# An antibody Fv against a Lentisphaerota glutaredoxin

A tryptophan on a loop, just ahead of two closely spaced cysteines, marked this site on a glutaredoxin family protein from a Lentisphaerota bacterium. All structures and outcomes described here came from computation, and none from measurement.

Target sequence: MTWQDLSRHRLVVYSTTWCPDCHRLKRVFQGRGVAFTEIDIDADAAAAERLQKATGRTAIPFVQIDDAGMIRGWHEGEPGRFSETRFLEEAEALLKGVGKA

Starting Fv: VH: DVQLQESGPSLVKPSQTLSLTCSVTGDSRNSLLWSWIRKFPGNRLEYMGYVFYSGTTVYNPSLKSRISITRDTSKNQYYLDLNSVTTEDTATYYCANGPERYWGQGTLVTVSA VL: DIVLTQSPATLSVTPGNSVSLSCRASQSIGSYLHWYQQKSHESPRLLIKYASTRVSGIPSRFSGSGSGTDFTLSINSVETEDFGMYFCQQIGDLLFTFGGGTKLEIK

Backbone model:
Amino acid sequence: MTWQDLSRHRLVVYSTTWCPDCHRLKRVFQGRGVAFTEIDIDADAAAAERLQKATGRTAIPFVQIDDAGMIRGWHEGEPGRFSETRFLEEAEALLKGVGKA
Amino acid sequence: DVQLQESGPSLVKPSQTLSLTCSVTGDSRNSLLWSWIRKFPGNRLEYMGYVFYSGTTVYNPSLKSRISITRDTSKNQYYLDLNSVTTEDTATYYCANGPERYWGQGTLVTVSA
Amino acid sequence: DIVLTQSPATLSVTPGNSVSLSCRASQSIGSYLHWYQQKSHESPRLLIKYASTRVSGIPSRFSGSGSGTDFTLSINSVETEDFGMYFCQQIGDLLFTFGGGTKLEIK
């Protein structure tokens, strides 16, 4: 899956203004020309509940792709706690794996 | 709800490292941001910095490279290390969680020879 | 850094009267501003989040307004338990900052 492939989907970023990982993810999307909408879970309690129900936690950022579900917008380890390659692999797995489990 | 409690020395000599611990209890499942704030004599608050859920840190530039905030998730604790202290670092130190919804009691740290 | 300027530095009020406290940001922060009260020998208490949302358990005499750069905390019919320090905090950037505070004292 490429960034161009991902950009054809409807992306919703669950985030908040004080989240440094959210700022980094948004900068990556902007630098790759990927459009998204943003929901601030600290300002929108209903969105925070949707995130909790969908993921089992309120950790952020999460990215909803179409109606297929959500993937995390961070990764553990160095460098930088985010891998573009792993993110795209997880996005592809979500889009391909829906309905198989 | 989340409860926070600072612990550490109340007196530190100049040039030493100030080390504080914040112990966190209660339901911290929604806690994403683990911060240190201090209040100087004269009631001025300074946001020192935080560690985020992922381990990402953000520090006040006024503290330069003197500050380190770290976390031990297995102990439900996080820590402040402030190197090379001077008398100007005398303050009440608070740990806080979230964009400061929950605060510890505060601990007064005096830097004196 | 985003600088928050609070005014007045000290405000004397007779209980029962109403007051307004000002916080001005050096650049637009939208509605990403919190208000705190700190009484003597206590930890700060969050009163208002996101400029205008009162935190559960905070008396209705407290209210917040404003957006962008100009923000106001209003206290209607001040009570004797309201005196102490009031701070604004911005969370519109990754490094949060506090205003210098307003001391509310009983006239």

Residues are numbered sequentially along each chain, not by an antibody scheme. Binder residues are labelled heavy-chain or light-chain, and all others belong to the target. Each round was compared with the parent sequence, the best design up to that point, and its substitutions were carried forward only if the prediction improved.

## CDR-H2 and CDR-L3 around the cysteine loop

Round 1 made heavy-chain Tyr53Phe in CDR-H2, where the tyrosine had rested against the target's Ala59 and Trp74. Predicted affinity rose, and the substitution entered the parent sequence. Phenylalanine kept both contacts. The hydroxyl had made no hydrogen bond to the target, so a plain ring may have suited this nonpolar patch better.

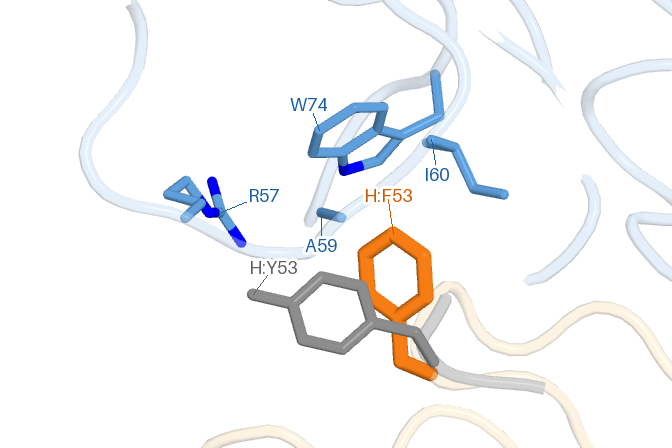
Heavy-chain Tyr53Phe, with the old side chain in gray, the new one in orange, and target Arg57, Ala59, Ile60 and Trp74 in blue. In every panel, a dashed line is a polar contact in that particular model; only those that persist from model to model count as bonds in the text.

In round 2, heavy-chain Thr56Tyr replaced a CDR-H2 threonine that touched Pro20 and hydrogen-bonded to Asp21, both in a target helix. Computed binding went down sharply. Tyrosine still met Pro20 and also reached Gly80, but the bond to Asp21 was gone. The short threonine probably held its hydroxyl at a distance from the carboxylate that the much longer tyrosine could not match.

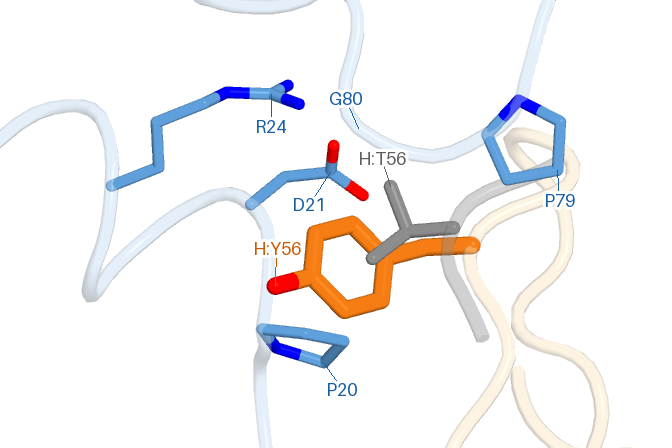
Heavy-chain Thr56Tyr beside target Pro20, Asp21 and Gly80.

Light-chain Leu94Gly, in round 3, removed a CDR-L3 side chain that lay against Trp18, Pro20 and His23. The variant was expected to be a much weaker binder. Glycine made no lasting contact with the target. The loss of nonpolar packing was the likely cause, perhaps compounded by a more flexible loop.

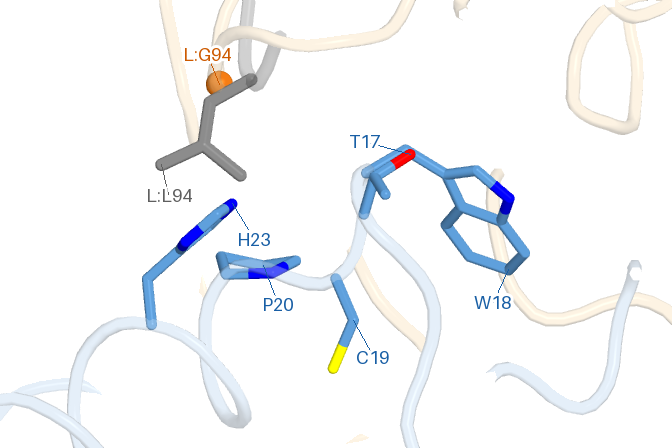
Light-chain Leu94Gly with target Trp18, Cys19, Pro20 and His23.

## The acidic edge at Asp40 and Asp42

Round 4 combined light-chain Tyr50Leu in CDR-L2 with light-chain Phe96Tyr in CDR-L3. The original tyrosine had both touched and hydrogen-bonded to Asp42, while the phenylalanine had leaned on Trp18. Predicted binding was essentially unchanged, and neither substitution was kept. Leucine stayed against Asp42 without the hydrogen bond, and the new tyrosine stayed against Trp18. That bond may have been worth little, although the two changes could also have offset each other.

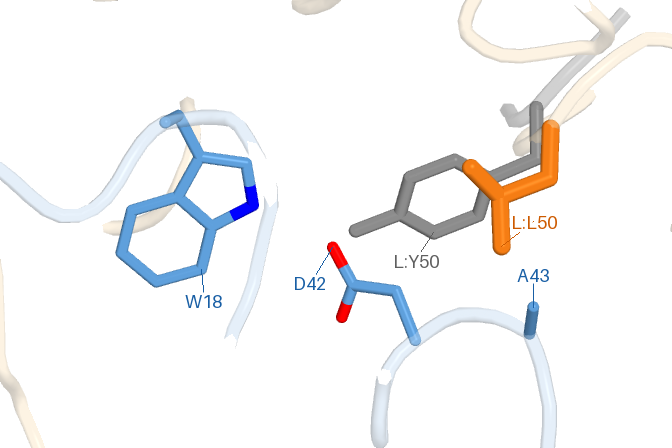
Light-chain Tyr50Leu near target Trp18, Asp42 and Ala43.

Round 5 paired heavy-chain Glu100Tyr in CDR-H3 with light-chain Tyr32Lys in CDR-L1. The glutamate had had no regular partner on the target, and the light-chain tyrosine had touched Thr17 and Asp40, hydrogen-bonding to the latter. Predicted binding was improved, and both substitutions were carried forward.

The new heavy-chain tyrosine lay against Asp42 and hydrogen-bonded to it, while the lysine kept the Thr17 contact and formed a salt bridge with Asp40. Elsewhere, heavy-chain Asn30 lost its hydrogen bond to Thr58. Removing a negative charge and adding a positive one plausibly suited the two aspartates, but the share of each substitution could not be separated.

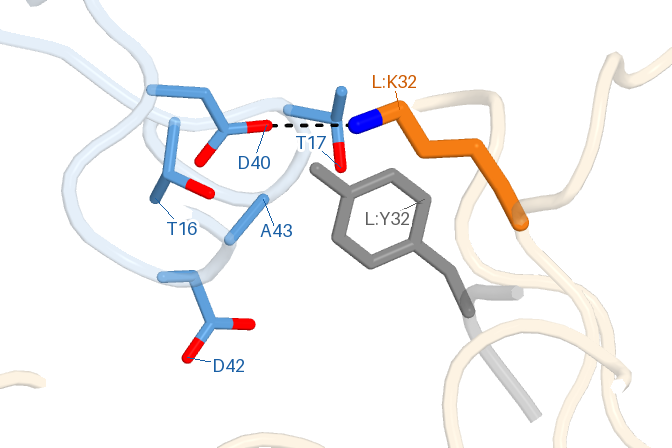
Light-chain Tyr32Lys with target Thr16, Thr17, Asp40 and Asp42.

In round 6, light-chain Thr53Glu changed a CDR-L2 residue that stood clear of the target. The substitution was predicted to be harmless, with no real benefit, and the parent sequence stayed as it was. Glutamate found no partner either, and its charge was presumably too far from the aspartates to matter.

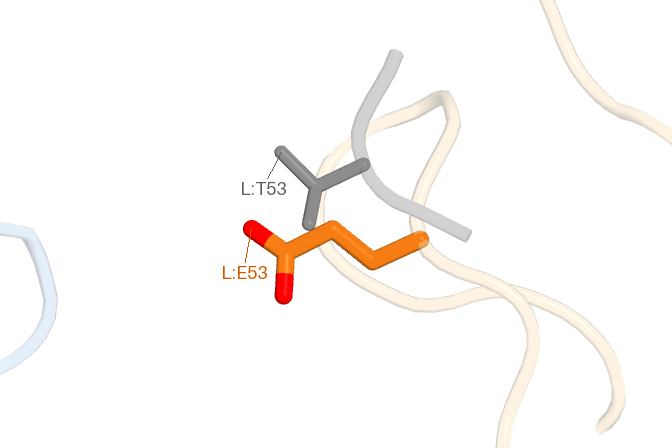
Light-chain Thr53Glu, with no target residue close enough to be drawn.

## The surface around Trp18 and Pro20

Round 7 made heavy-chain Leu32Phe in CDR-H1 together with heavy-chain Phe53Leu. The leucine had contacted Trp18 and Ile60, and the phenylalanine had covered Ala59, Ile60 and Trp74. Predicted affinity fell steeply.

Heavy-chain Phe32 retained the old contacts and added Ile41 and Thr58, but heavy-chain Leu53 held only Ala59, and heavy-chain Tyr50 came away from Pro20. Losing the ring beside Trp74 may have been costly, or the added bulk in CDR-H1 may have shifted the fit. Either way, new contacts at one position did not ensure a better design.

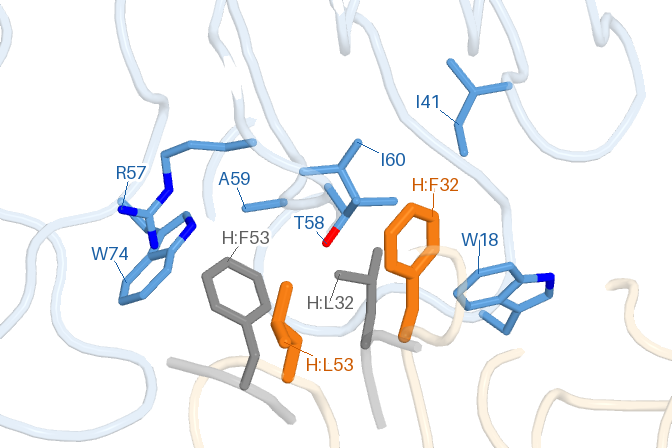
Heavy-chain Leu32Phe and Phe53Leu among target Trp18, Ile41, Thr58, Ala59, Ile60 and Trp74.

Heavy-chain Leu33Asn in CDR-H1 and heavy-chain Tyr50Gly in CDR-H2 followed in round 8. The old side chains had sat against Trp18 and Pro20, respectively. Predicted binding was greatly reduced. Neither replacement stayed in touch with the target, and heavy-chain Phe52 lost Cys19 and Asp21, although light-chain Lys32 gained a salt bridge to Asp42. Together the substitutions probably removed more packing than an extra charge pair could repay.

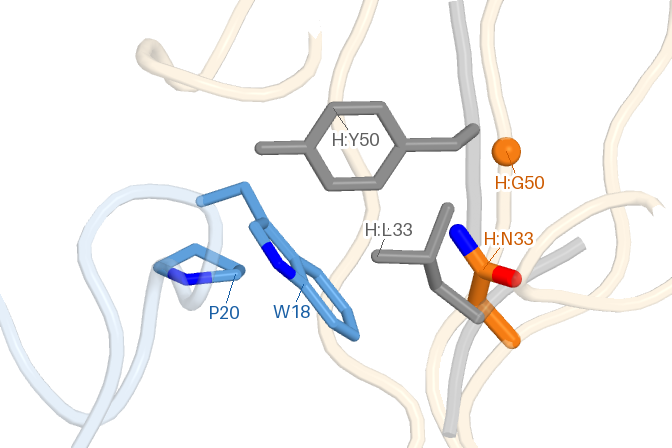
Heavy-chain Leu33Asn and Tyr50Gly beside target Trp18 and Pro20.

Round 9 introduced heavy-chain Leu32Met and Thr56Val. The leucine had lain against Trp18 and Ile60, while the threonine had touched Pro20 and hydrogen-bonded to Asp21. Computed binding went down. Methionine preserved the leucine's contacts, and valine met Pro20 and Pro79, but heavy-chain Tyr50 again left Pro20. Valine resembles threonine in shape but lacks the hydroxyl, so the missing Asp21 bond was a likely contributor, as in round 2. An effect of the methionine could not be excluded.

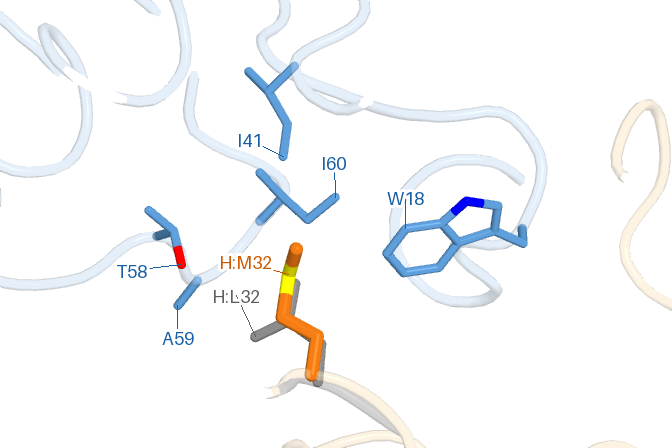
Heavy-chain Leu32Met with target Trp18, Ile41 and Ile60.

Round 10 brought together heavy-chain Arg101Gly, at a CDR-H3 position with no persistent target contact, and light-chain Phe96Leu, where the ring had touched Trp18. The pair was predicted to be helpful, and both joined the parent sequence. Glycine remained out of contact, leucine only grazed Trp18, and light-chain Lys32 gained a salt bridge to Asp42. Contacts at the substituted positions did not explain the gain. A small rearrangement favoring that salt bridge was possible, but neither substitution was tested alone.

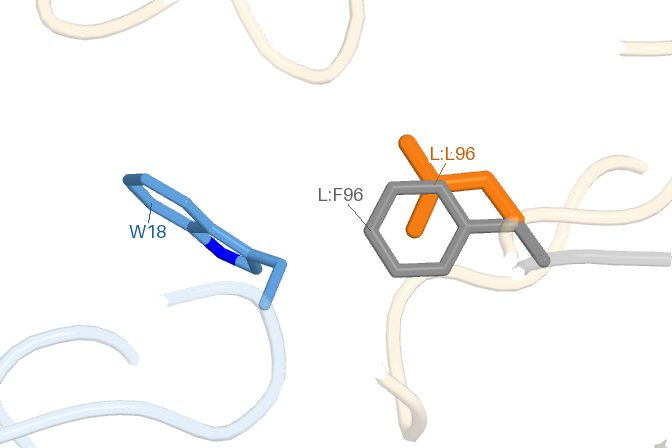
Light-chain Phe96Leu next to target Trp18.

## The heavy-chain face from Trp74 to the cysteine loop

In round 11, heavy-chain Phe53Val replaced the ring resting on Ala59 and Trp74. The result was expected to be a weaker binder. Valine did not reliably reach the target. Heavy-chain Ser54 picked up Trp74, but heavy-chain Asn30 and Leu32 lost Thr58 and Ile60, respectively. Nonpolar character alone seemed insufficient here, and the side chain probably also needed the reach of a ring.

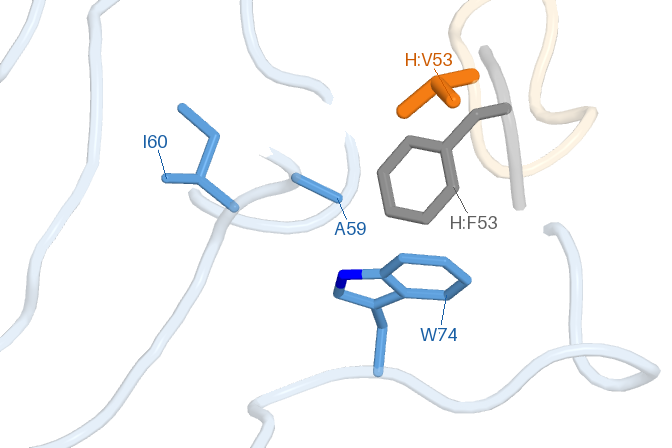
Heavy-chain Phe53Val with target Ala59, Ile60 and Trp74.

Round 12 tried heavy-chain Phe53Trp with light-chain Leu94Asn. The phenylalanine had contacted Ala59 and Trp74, and the leucine had spanned Trp18, Cys19, Pro20 and His23. Predicted affinity fell.

Tryptophan kept Ala59, traded Trp74 for His75 and Glu76, and hydrogen-bonded to the Ile60 backbone. Asparagine kept Trp18 and His23 and formed a backbone-to-backbone hydrogen bond with Thr17, but gave up Cys19 and Pro20. Heavy-chain Leu32 also gained Ala59, while heavy-chain Asn30 lost Thr58. The new hydrogen bonds apparently did not make up for the altered packing, though either substitution could have been responsible.

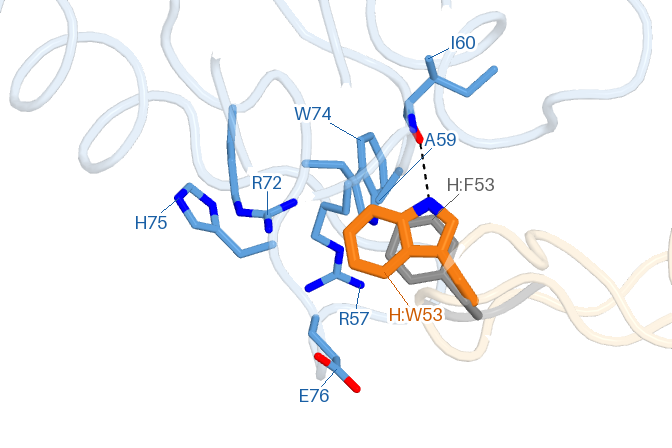
Heavy-chain Phe53Trp among target Ala59, Ile60, Trp74, His75 and Glu76.

Heavy-chain Gly55Pro in CDR-H2 and heavy-chain Pro99Leu in CDR-H3 made up round 13. The glycine had only brushed Pro79, and the proline had rested on Trp18. Predicted binding was reduced. The new proline skimmed Gly77 and Pro79, and leucine still met Trp18, so the contacts offered little explanation. Glycine and proline strongly influence backbone shape, and either loop may have been disturbed.

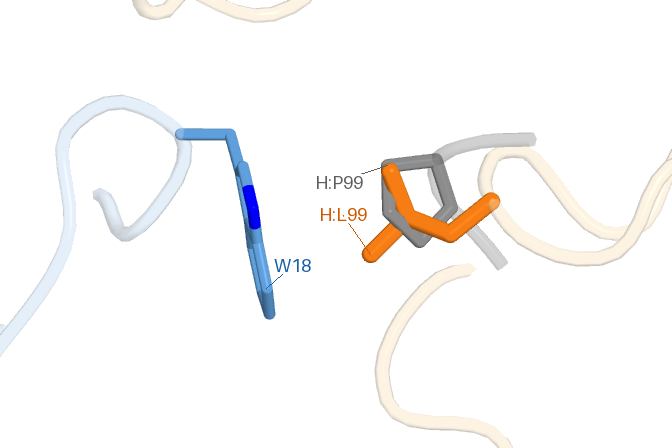
Heavy-chain Pro99Leu beside target Trp18.

Round 14 made heavy-chain Phe52Leu in CDR-H2, where the ring had stretched across Trp18, Cys19, Pro20 and Asp21. Computed binding went down by a wide margin. Leucine retained only Pro20, and heavy-chain Asn30, Leu32 and Phe53 parted from Thr58, Ile60 and Trp74, respectively. Meanwhile heavy-chain Phe53 met Glu76, heavy-chain Arg71 formed a salt bridge with that glutamate, and heavy-chain Thr56 hydrogen-bonded to Arg24. Such widespread changes suggested that the flat ring had helped to seat the neighboring residues too.

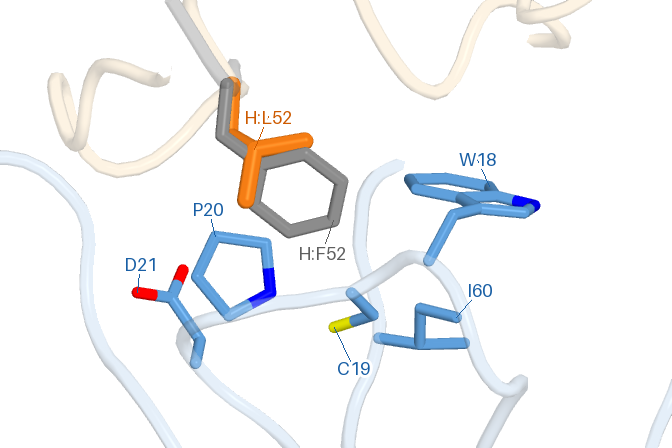
Heavy-chain Phe52Leu with target Trp18, Cys19, Pro20 and Asp21.

In round 15, heavy-chain Phe52Tyr added a hydroxyl to the same ring lying over Trp18 through Asp21. Predicted affinity stayed about level, and the parent sequence kept its phenylalanine. Tyrosine preserved the ring's contacts and hydrogen-bonded to the Ile60 backbone. Heavy-chain Leu32 exchanged Ile60 for Ala59, and heavy-chain Asn30 lost Thr58. The ring seemed to be what mattered, with the new bond perhaps balanced by those losses or by the cost of taking a hydroxyl out of water.

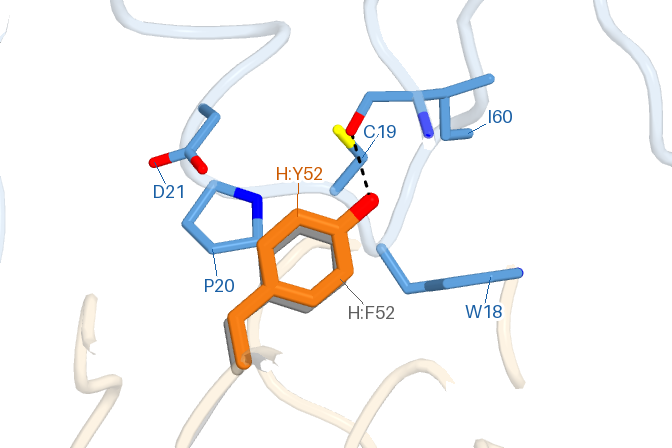
Heavy-chain Phe52Tyr with target Trp18, Cys19, Pro20, Asp21 and Ile60.

## The whole interface

The best design overall came from round 10. It carried heavy-chain Tyr53Phe, Glu100Tyr and Arg101Gly, with light-chain Tyr32Lys and Phe96Leu. It was expected to be a much stronger binder than the starting Fv, and its interface was modelled with confidence.

Final Fv: VH: DVQLQESGPSLVKPSQTLSLTCSVTGDSRNSLLWSWIRKFPGNRLEYMGYVFFSGTTVYNPSLKSRISITRDTSKNQYYLDLNSVTTEDTATYYCANGPYGYWGQGTLVTVSA VL: DIVLTQSPATLSVTPGNSVSLSCRASQSIGSKLHWYQQKSHESPRLLIKYASTRVSGIPSRFSGSGSGTDFTLSINSVETEDFGMYFCQQIGDLLLTFGGGTKLEIK

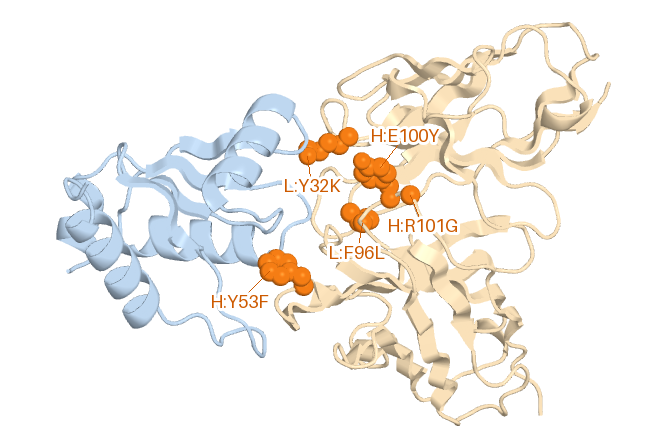
The final complex, with the target in pale blue, the binder in pale orange and side chains that differ from the start as orange spheres.

The predictions favored close nonpolar cover of the target's Trp18 and Pro20, most clearly from an aromatic ring at heavy-chain 52 and leucine at light-chain 94. Heavy-chain Leu33 and Tyr50 appeared to support it, though they were only changed together, while light-chain 96 did not need a ring. Phenylalanine fared best at heavy-chain 53, against Ala59 and Trp74, as did threonine at heavy-chain 56, with its hydroxyl facing Asp21. At Asp40 and Asp42, the favored combination was a positive lysine at light-chain 32 and a hydrogen-bonding tyrosine at heavy-chain 100.

The predictions argued against shrinking the side chains at heavy-chain 52, heavy-chain 53 or light-chain 94, giving up the threonine's bond to Asp21, or replacing heavy-chain Gly55 and Pro99 together. Extra hydrogen bonds and salt bridges did not rescue designs that had lost packing around Cys19 and Pro20.